Designing an antibody Fv against a Pseudomonas CdiI immunity protein

The target, a CdiI immunity protein domain-containing protein from Pseudomonas (possibly one domain of it): MKTDQYANLSRLLGCYFHQDWTEEFSDSNHVFEEIVKCEPLSCLRDSVKEIEHLLSQPMTETDYSEIMTTTLGCYFEPSSEHTHYSDWLSKMAIYFTSQQ

The starting Fv: VH: QVQLVQSGAEVKKPGASVKVSCKAFGYTLTSHYIHWVRQAPGQGLEWVGWILFKSGKTNYAQKFQGRVTMTRDTSISTAYMELSRLRSDDTAVYYCARLVSPRRDLDIWGQGTMVTVSS VL: DIQMTQSPSSVSASVGDRVTIACRASESVALRVNWYQQRPGKAPQLLIYAADELESGVPSRFSGSGSGTDFTLTINSLQPEDFATYYCQQHRRRPWTFGGGTKLEIK

Co-folded model of the target and the binder:
């Protein structure tokens, strides 16, 4: 999986879901709200495209965990919100789309 | 304009403590962290830790754990770093810097405070 | 701790030259690399964040690239004001660590 194929998503996940993100945000929805507040619409739009591409891949939850944590630098743990990476990414894409 | 202004240079003896202040002027955008970074003369940059300005929560590099204490006073927009049991290799310029959320970078730096530890 | 290894430690170049500075992380840091410029006697200044994003007000002759473990800062058409020390820095995992610096001297 190439990092530059997901450059916008990697930037967002690594910057907002960083090692200390729970010190700043009570849950991922609050992080999504901050992303929308701070980022240009083009970034949101490109990130939705990247999420849709990622979700189109035949991947297990283990595959998602590897890509999300290592390649994309994301510290979000789906079990903390009783979800899976695929559902969580879908939620993010839906939210970003609704703000456009 | 956001600006960080630090207290003046300090000369200390080994075993003493030093407390450096960092006062913020203007608006702090979305960032609530103040990071501390030091630089020994002629050398590179070394991260000391951060304080989350609103809550007062801290995180220190392991190297400084037990010797550094970071605090803040929200009423005067000031962060502090205290380093105890000073030794000669603590001689450095100590910078405070604002974390720019959401990008997680240090865009506004104080002017630096020289701390010299000599017997 | 994630070690950031910067090369070269110093470089001497002429105005108009293209200079490339490399930075290698001891483990993947994804895109969590910033680049700073430090002029003599001054605090560091942010140049690049997220590996390749230019900070506002930074001249377009500066560019960054890379992901994972290998990163570069490139200065195209070097100017006299570019002499300084350059640092890469990772923020993927605490403690935040800087490269050893690259001192750029203009001939």
């Amino acid at each position: 999986m190439k990092t530059d194929q997901y450059a916008n998503l990697s930037r967002l996940l690594g910057c907002y879901f960083h090692q200390d993100w729970t010190e700043e945000f009570s849950d991922s929805n609050h992080v999504f709200e901050e992303i929308v507040k701070c980022e240009p619409l083009s970034c949101l739009r490109d990130s939705v495209k990247e999420i849709e591409h990622l979700l189109s891949q035949p991947m297990t939850e283990t595959d998602y965990s590897e890509i999300m944590t290592t390649t994309l630098g994301c510290y979000f743990e789906p079990s903390s919100e009783h979800t899976h990476y695929s559902d969580w990414l879908s939620k993010m894409a839906i939210y970003f789309t609704s703000q456009q | 304009q956001v600006q960080l202004v630090q207290s003046g240079a300090e000369v200390k003896k080994p075993g003493a403590s030093v407390k450096v202040s960092c006062k913020a002027f203007g608006y702090t955008l979305t960032s609530h962290y103040i990071h501390w970074v030091r630089q020994a003369p002629g050398q590179g940059l070394e991260w000391v830790g951060w304080i989350l300005f609103k809550s007062g929560k801290t995180n220190y590099a392991q190297k400084f754990q037990g010797r550094v204490t970071m605090t803040r006073d929200t009423s005067i927009s000031t962060a502090y770093m205290e380093l105890s049991r000073l030794r000669s290799d603590d001689t450095a310029v100590y910078y405070c810097a604002r974390l720019v959320s959401p990008r997680r970078d240090l865009d506004i730096w104080g002017q630096g405070t020289m701390v010299t530890v000599s017997s | 701790d994630i070690q950031m290894t910067q090369s070269p430690s110093s470089v001497s170049a002429s105005v108009g030259d293209r200079v490339t500075i490399a930075c290698r992380a001891s483990e993947s840091v994804a895109l969590r690399v910033n680049w700073y410029q430090q002029r003599p006697g001054k605090a560091p200044q942010l140049l690049i964040y997220a590996a390749d994003e230019l900070e506002s007000g930074v001249p377009s002759r500066f560019s960054g690239s890379g992901s994972g473990t290998d990163f570069t800062l490139t200065i195209n058409s070097l100017q006299p004001e570019d002499f300084a020390t350059y640092y890469c820095q990772q923020h993927r995992r605490r403690p935040w660590t800087f490269g050893g610096g690259t001192k750029l001297e203009i001939k």

The site combines helical target residues, including Arg11, Gly14, Glu23, Glu24 and Thr70 to Leu72, with loops carrying His18 to Asp20, Gly73 and Tyr75. Numbering runs sequentially along each chain, without an antibody scheme. Every structure and binding effect here is calculated, not measured. Each variant is compared with the baseline, the best design so far.

1. What happens on changing heavy-chain tyrosine 33 to serine, leucine 52 to lysine and arginine 104 to lysine, with light-chain glutamate 53 to threonine? On the target, Glu24 hydrogen-bonds to the tyrosine, Glu23 grazes the leucine, Cys15, His18 and Glu24 meet the arginine, and Arg11 pairs with the glutamate. Prediction: a large loss, so the starting design stays. The model cannot place this variant confidently, and no single change can be blamed.

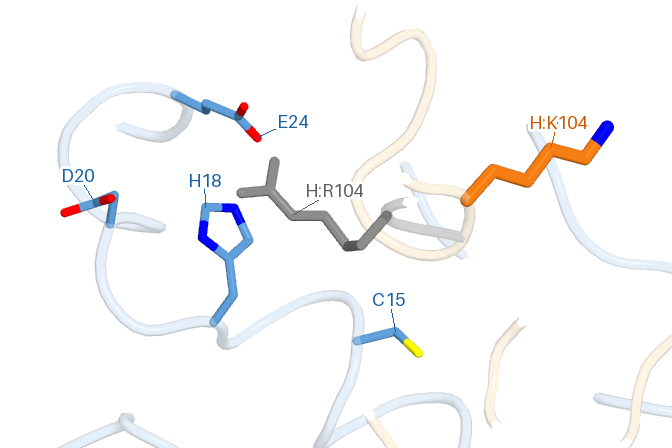
Heavy-chain arginine 104 (gray, old) to lysine (orange, new), with target Cys15, His18, Asp20 and Glu24 (blue). Throughout, dashed lines are the polar contacts of just the one model drawn; the text follows the consensus of the predictions, so the two can differ.

2. How does heavy-chain tyrosine 33 to lysine fare alongside heavy-chain arginine 103 to asparagine? The tyrosine lies against target Glu24 and hydrogen-bonds to it, while the arginine only brushes target Cys15. Prediction: the calculation strongly disfavors the pair and finds no reliable binding arrangement. Losing the ring is the likelier cause, suggesting that a positive charge alone cannot replace it, though neither change is isolated here.

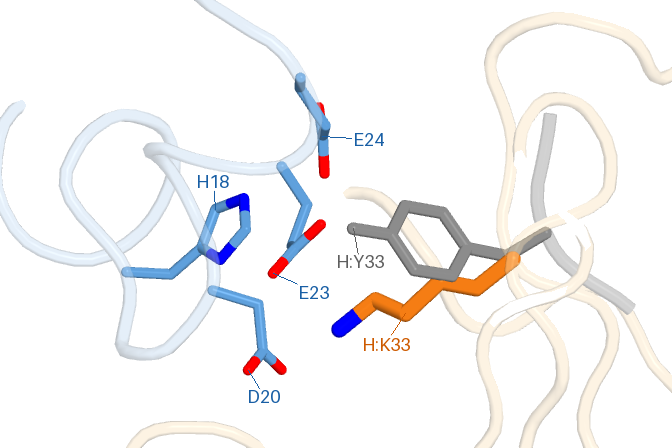
Heavy-chain tyrosine 33 to lysine, laid onto the earlier design's pose, with target His18, Asp20, Glu23 and Glu24.

3. Light-chain Glu53 forms a salt bridge with target Arg11. What follows from changing glutamate 53 to tyrosine? Prediction: about the same affinity, and the baseline stays. The tyrosine rests against Arg11. Aromatic rings often sit well beside arginine, so packing may make up for the missing charge pair.

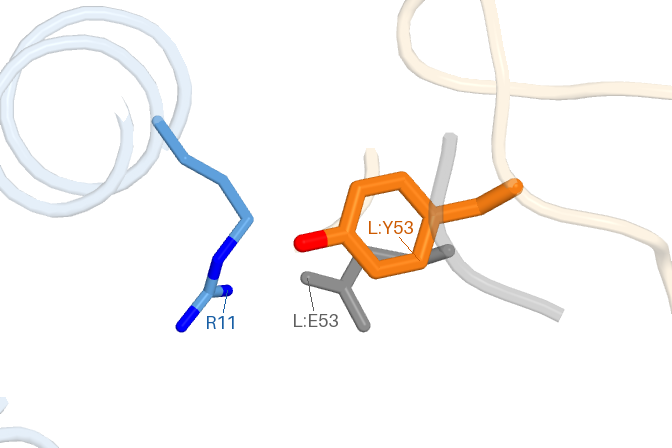
Light-chain glutamate 53 to tyrosine, beside target Arg11.

4. What about heavy-chain arginine 104 to asparagine, with light-chain alanine 30 to glutamine, leucine 31 to serine and arginine 94 to glutamine? Heavy-chain Arg104 meets target Cys15, His18 and Glu24. Light-chain Ala30 skims target Ser10 and Thr70 to Gly73, Leu31 covers target Thr3 and Ser10, and Arg94 holds target Gln19 and Asp20. Prediction: the variant is far less likely to bind, by the model, and is dropped. No dependable complex emerges, perhaps because several parts of the interface are disturbed at once.

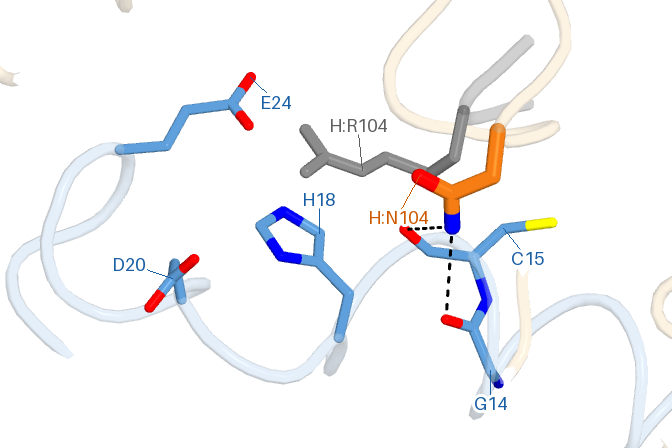
Heavy-chain arginine 104 to asparagine, with target Gly14, Cys15, His18, Asp20 and Glu24.

5. Light-chain Arg92 lies against target Gly73 and Tyr75, hydrogen-bonding to Tyr75 and the Thr69 backbone. What does arginine 92 to leucine do? Prediction: affinity rises, and this variant becomes the baseline. Leucine keeps the packing and the bond from its own backbone to Tyr75, but gives up the side-chain hydrogen bonds. This patch seems to value a compact nonpolar partner above those bonds.

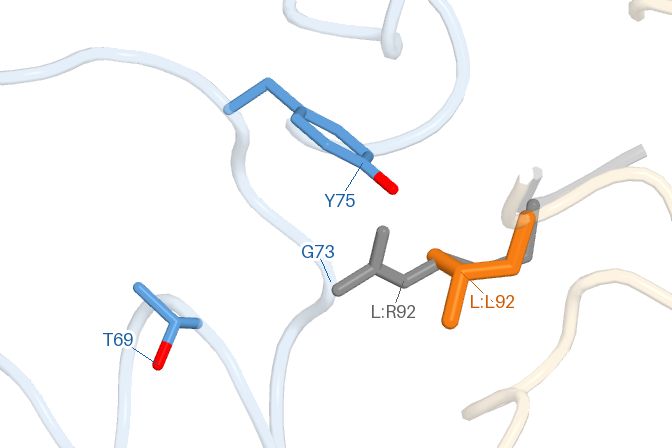
Light-chain arginine 92 to leucine, with target Thr69, Gly73 and Tyr75.

6. What comes of heavy-chain serine 31 to threonine and arginine 103 to leucine, plus light-chain serine 28 to asparagine and arginine 93 to asparagine? The first has no stable contact. The others lightly touch target Cys15, Thr70, and Gln19 with Tyr75, respectively. Prediction: weaker binding, so none is kept. Light-chain Asn28 now packs against target Thr70, and Asn93 hydrogen-bonds to target Tyr75. These added contacts do not explain the loss.

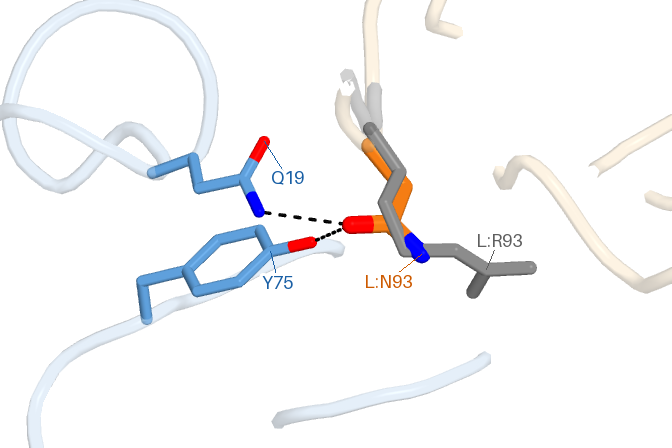
Light-chain arginine 93 to asparagine, with target Gln19 and Tyr75.

7. How does the design respond to light-chain arginine 32 to glutamine and histidine 91 to asparagine? The arginine covers target Gly14 and hydrogen-bonds to the backbone of target Ser10 and Leu72. The histidine makes no lasting contact. Prediction: a large gain, and both changes enter the baseline. Light-chain Gln32 keeps only the Gly14 packing, and Asn91 stays off the target. Elsewhere, light-chain Ala30 settles against target Leu72, light-chain Leu31 reaches target Ala7, and heavy-chain Ser101 hydrogen-bonds to target Glu24. A smaller, neutral residue over Gly14 may let the surfaces close up, but the credit belongs to the pair.

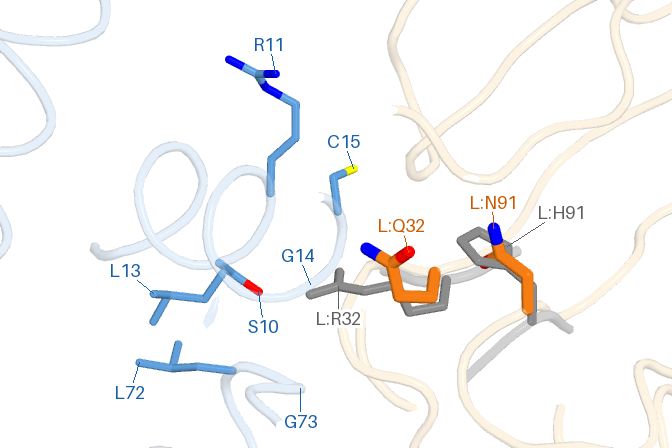
Light-chain arginine 32 to glutamine and histidine 91 to asparagine, with target residues including Ser10, Gly14 and Leu72.

8. Heavy-chain Lys57 forms a salt bridge with target Glu23, and light-chain Ala30 sits against target Leu72. What if we change lysine 57 to leucine and alanine 30 to asparagine? Prediction: affinity falls sharply, and the baseline stands. Leu57 touches Glu23 without the charge pairing, and Asn30 only skims its surroundings. Light-chain Ser28 loses its bond to target Thr70, and light-chain Leu92 its packing against target Gly73 and Tyr75. Crowding at position 30 and the lost salt bridge could both contribute.

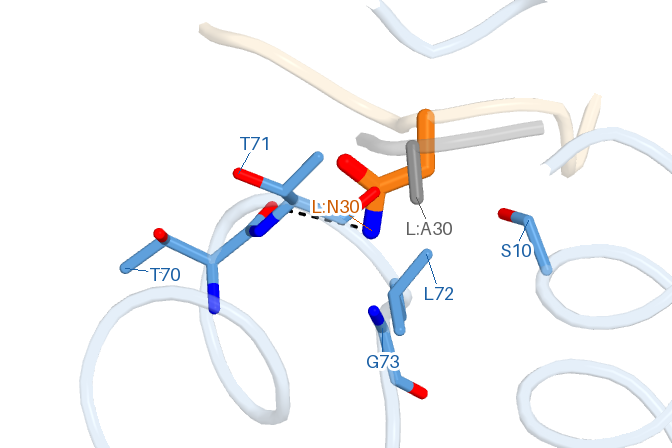
Light-chain alanine 30 to asparagine, with target Ser10 and Thr70 to Gly73.

9. Heavy-chain Leu99 has no persistent target contact. What is the effect of leucine 99 to aspartate? Prediction: essentially none, and the change is not kept. Asp99 also stays off the target. Heavy-chain Ser101 and Pro102 pick up target His18 and Cys15, respectively, while heavy-chain Arg104 loses its Cys15 packing and Glu24 salt bridge, and light-chain Leu31 leaves target Ala7. These shifts may cancel out.

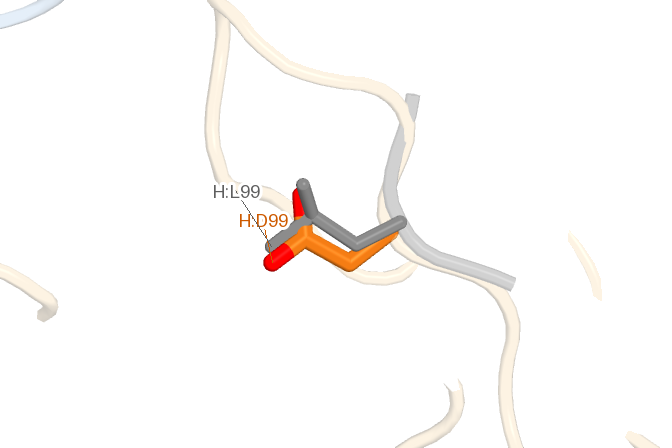
Heavy-chain leucine 99 to aspartate, with no target residue near enough to draw.

10. Heavy-chain Arg104 lies against target Cys15 and His18, hydrogen-bonds to His18, and forms salt bridges with target Asp20 and Glu24. How does arginine 104 to phenylalanine compare? Prediction: the calculation disfavors it, so arginine stays. The ring retains only packing against His18. This polar, acidic pocket probably suits a side chain that can donate hydrogen bonds as well as fill space.

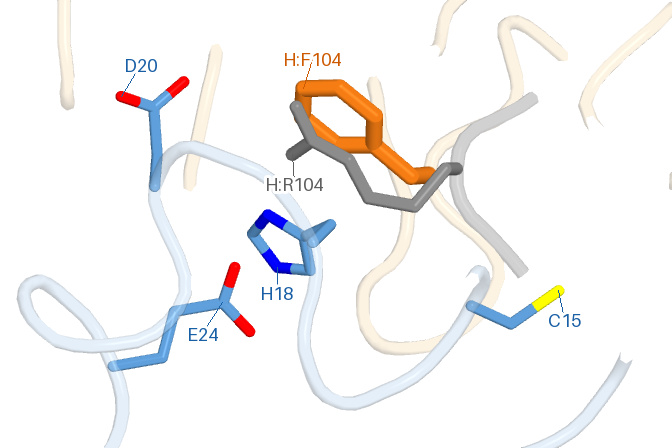
Heavy-chain arginine 104 to phenylalanine, with target Cys15, His18, Asp20 and Glu24.

11. What results from heavy-chain tyrosine 33 to arginine and aspartate 105 to alanine, with light-chain glutamate 53 to aspartate and leucine 92 to arginine? The tyrosine meets target Glu24, the aspartate has no stable partner, the glutamate pairs with target Arg11, and the leucine covers target Gly73 and Tyr75. Prediction: a loss, leaving the baseline in place. Heavy-chain Arg33 forms a salt bridge with Glu24, light-chain Asp53 keeps Arg11, and light-chain Arg92 adds bonds to the target backbone. However, heavy-chain Trp50 and Arg104 lose contacts with target Asp20, and heavy-chain Ser101 releases Glu24. Undoing variant 5 plausibly contributes, as may removing the tyrosine ring.

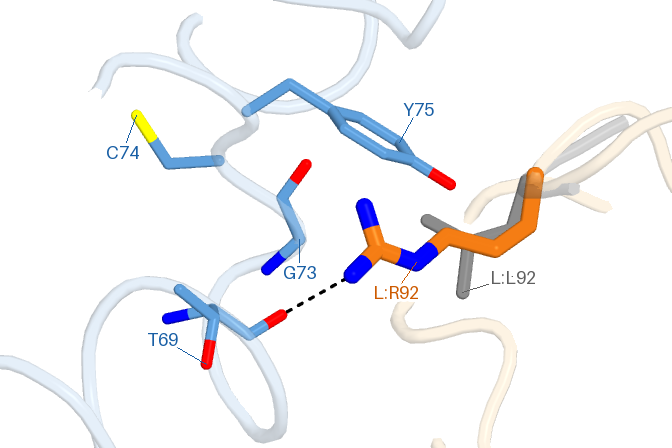
Light-chain leucine 92 to arginine, with target Thr69, Gly73, Cys74 and Tyr75.

12. What about heavy-chain leucine 29 to phenylalanine, proline 102 to histidine and aspartate 105 to serine, with light-chain glutamate 55 to alanine? Only the proline consistently touches the target, at Tyr16. Prediction: tighter binding, and all four changes join the baseline. Heavy-chain His102 still rests against Tyr16, the other three make no steady contact, and heavy-chain Arg104 loses its salt bridge to target Asp20. The contacts do not explain the gain, though shedding negative charge may help against an acidic patch.

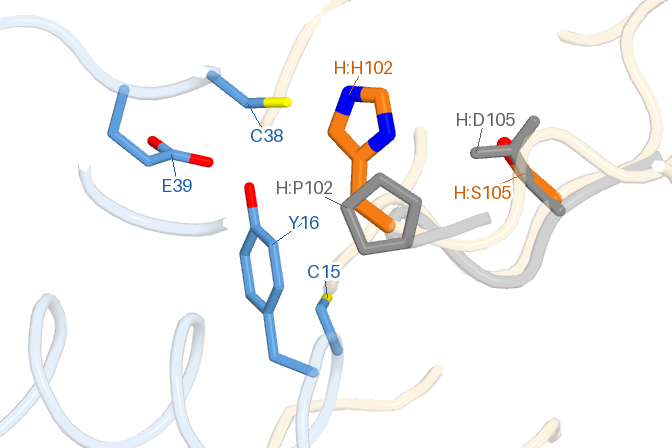
Heavy-chain proline 102 to histidine and aspartate 105 to serine, with target Cys15, Tyr16, Cys38 and Glu39.

13. Heavy-chain Ser101 hydrogen-bonds to target Glu24. What does serine 101 to valine do? Prediction: affinity holds level, and serine stays. Valine makes no stable contact, and heavy-chain Arg104 loses its Glu24 salt bridge. Heavy-chain His102 meanwhile reaches target Glu34 and Cys38, which may compensate.

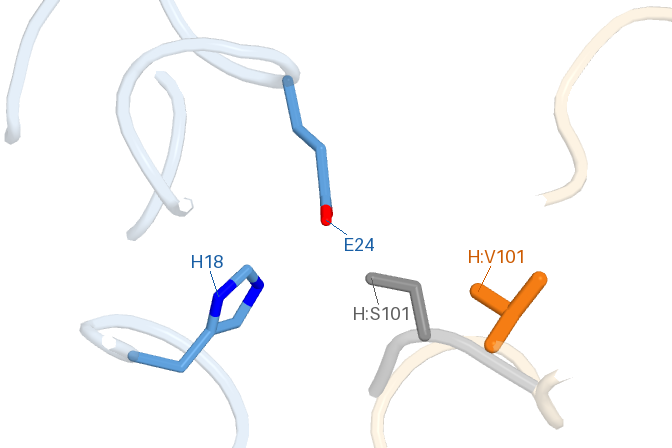
Heavy-chain serine 101 to valine, with target His18 and Glu24.

14. How do heavy-chain tyrosine 33 to arginine and serine 101 to threonine combine with light-chain alanine 30 to leucine and arginine 94 to glutamine? The tyrosine and serine bond to target Glu24, the alanine meets target Leu72, and the arginine holds target Gln19 and Asp20. Prediction: much weaker binding, and the variant is discarded. All four new residues touch the target: Arg33 at Asp20 and Glu24, Thr101 at Glu24 and Phe25, Leu30 at Thr71, and Gln94 at Gln19 and Asp20. Yet heavy-chain Trp50 loses its bond to Asp20, heavy-chain Arg104 its Glu24 salt bridge, and light-chain Ser28 its bond to target Thr70. As in variant 8, bulk at light-chain position 30 may displace the loop, though other causes remain possible.

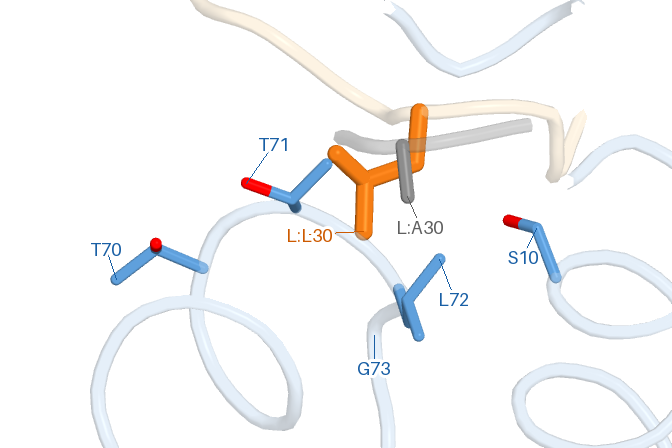
Light-chain alanine 30 to leucine, with target Ser10 and Thr70 to Gly73.

15. Heavy-chain Leu52 only grazes target Glu23. What follows from leucine 52 to arginine? Prediction: no appreciable difference, so the baseline is unchanged. Arginine lies along Glu23 and hydrogen-bonds to its backbone, while heavy-chain His102 gains target Cys38. The cost of ordering a long, flexible side chain may offset these contacts.

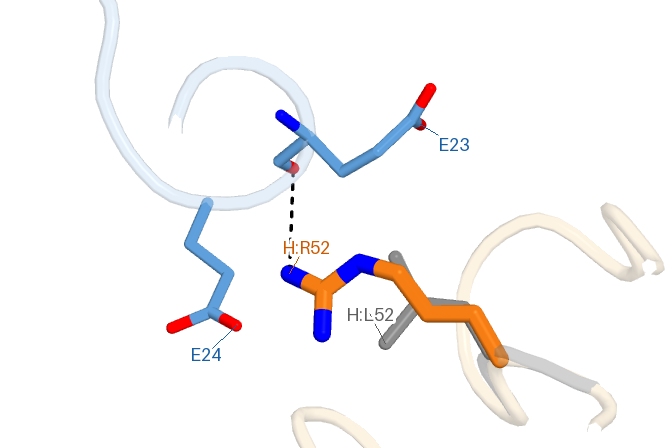
Heavy-chain leucine 52 to arginine, with target Glu23 and Glu24.

16. What happens with heavy-chain tryptophan 50 to tyrosine and light-chain serine 28 to glycine? The tryptophan packs against target Asp20 and hydrogen-bonds to it, and the serine bonds to the backbone of target Thr70. Prediction: the variant is about as likely to bind, by the model, and is not adopted. Tyrosine reproduces the Asp20 contacts, while glycine lets go of Thr70. Either ring apparently serves, and the serine's bond seems dispensable.

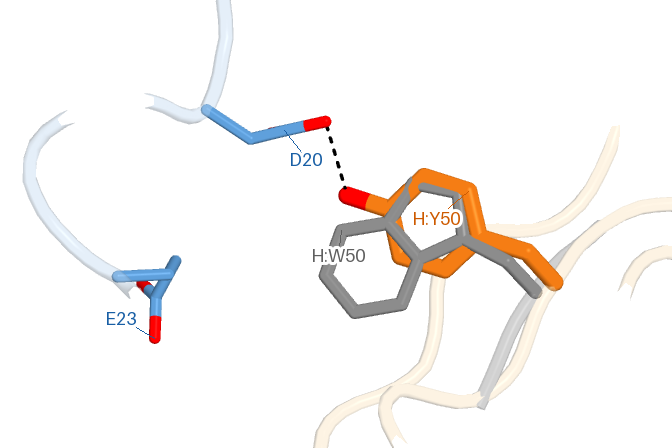
Heavy-chain tryptophan 50 to tyrosine, with target Asp20 and Glu23.

17. Heavy-chain Arg103 brushes target Cys15. What does arginine 103 to asparagine do alone? Prediction: neither gain nor loss, and arginine remains. Asparagine touches Cys15 just as lightly. Although the baseline differs, this points to the loss of heavy-chain Tyr33 as the likely trouble in variant 2.

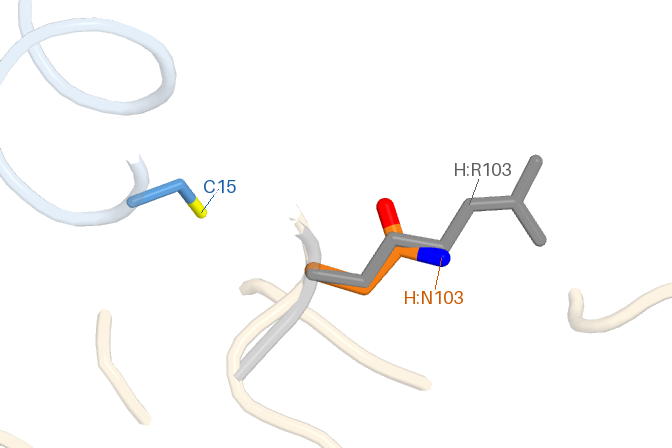
Heavy-chain arginine 103 to asparagine, beside target Cys15.

18. Light-chain Arg94 forms a salt bridge with target Asp20, and meets target Gln19 through packing and its own backbone. How does arginine 94 to asparagine fare? Prediction: affinity is about the same, and the baseline stays. Asparagine keeps the Gln19 contacts and hydrogen-bonds to both residues, while heavy-chain Trp50 loses its bond to Asp20. Neutral hydrogen bonds seem able to stand in for the charge.

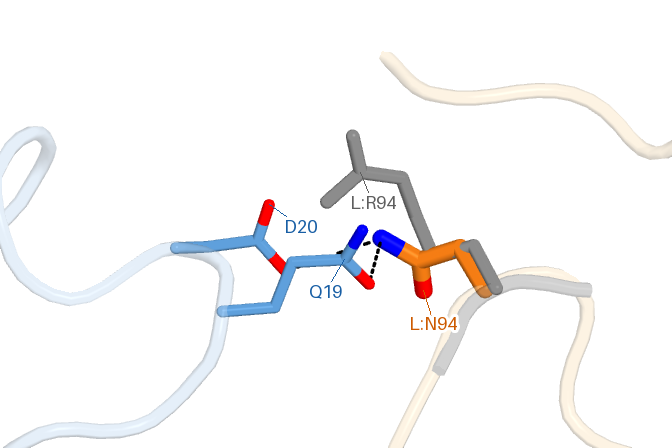
Light-chain arginine 94 to asparagine, with target Gln19 and Asp20.

The best design is variant 12, which has a confidently modelled interface and a large predicted gain over the start. It carries light-chain Gln32, Ala55, Asn91 and Leu92, and heavy-chain Phe29, His102 and Ser105.

Its sequence: VH: QVQLVQSGAEVKKPGASVKVSCKAFGYTFTSHYIHWVRQAPGQGLEWVGWILFKSGKTNYAQKFQGRVTMTRDTSISTAYMELSRLRSDDTAVYYCARLVSHRRSLDIWGQGTMVTVSS VL: DIQMTQSPSSVSASVGDRVTIACRASESVALQVNWYQQRPGKAPQLLIYAADELASGVPSRFSGSGSGTDFTLTINSLQPEDFATYYCQQNLRRPWTFGGGTKLEIK

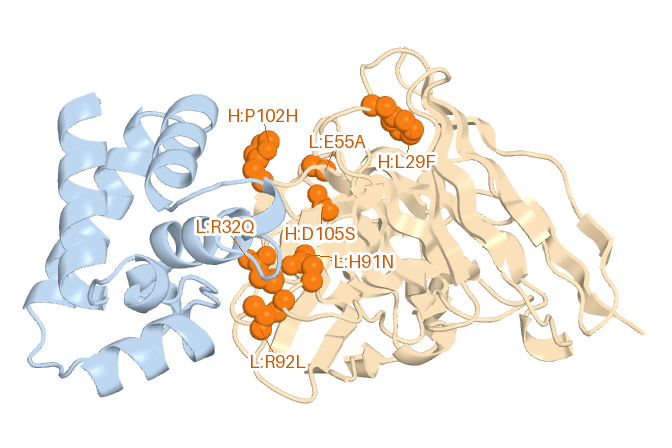
The final complex, with the target pale blue, the binder pale orange and side chains that differ from the start as orange spheres.

Around target His18, Asp20, Glu23 and Glu24, the predictions favor hydrogen-bonding rings and positive side chains: heavy-chain Tyr33, tryptophan or tyrosine at 50, Lys57 and Arg104. Every variant replacing Tyr33, Lys57 or Arg104 is a predicted loss, although only Arg104 is tested alone. Heavy-chain His102 covers target Tyr16.

On the light chain, the predictions favor compact, uncharged residues: Ala30 against target Leu72, Leu31 along the target helix, Gln32 over target Gly14 (introduced with Asn91), and Leu92 against target Gly73 and Tyr75. Light-chain position 53 accepts glutamate or tyrosine beside target Arg11, and position 94 accepts arginine or asparagine beside target Gln19 and Asp20. The calculations argue against arginine at light-chain 92 and, from combined changes, against arginine at 32 or added bulk at 30. An extra hydrogen bond or salt bridge does not by itself ensure a predicted gain.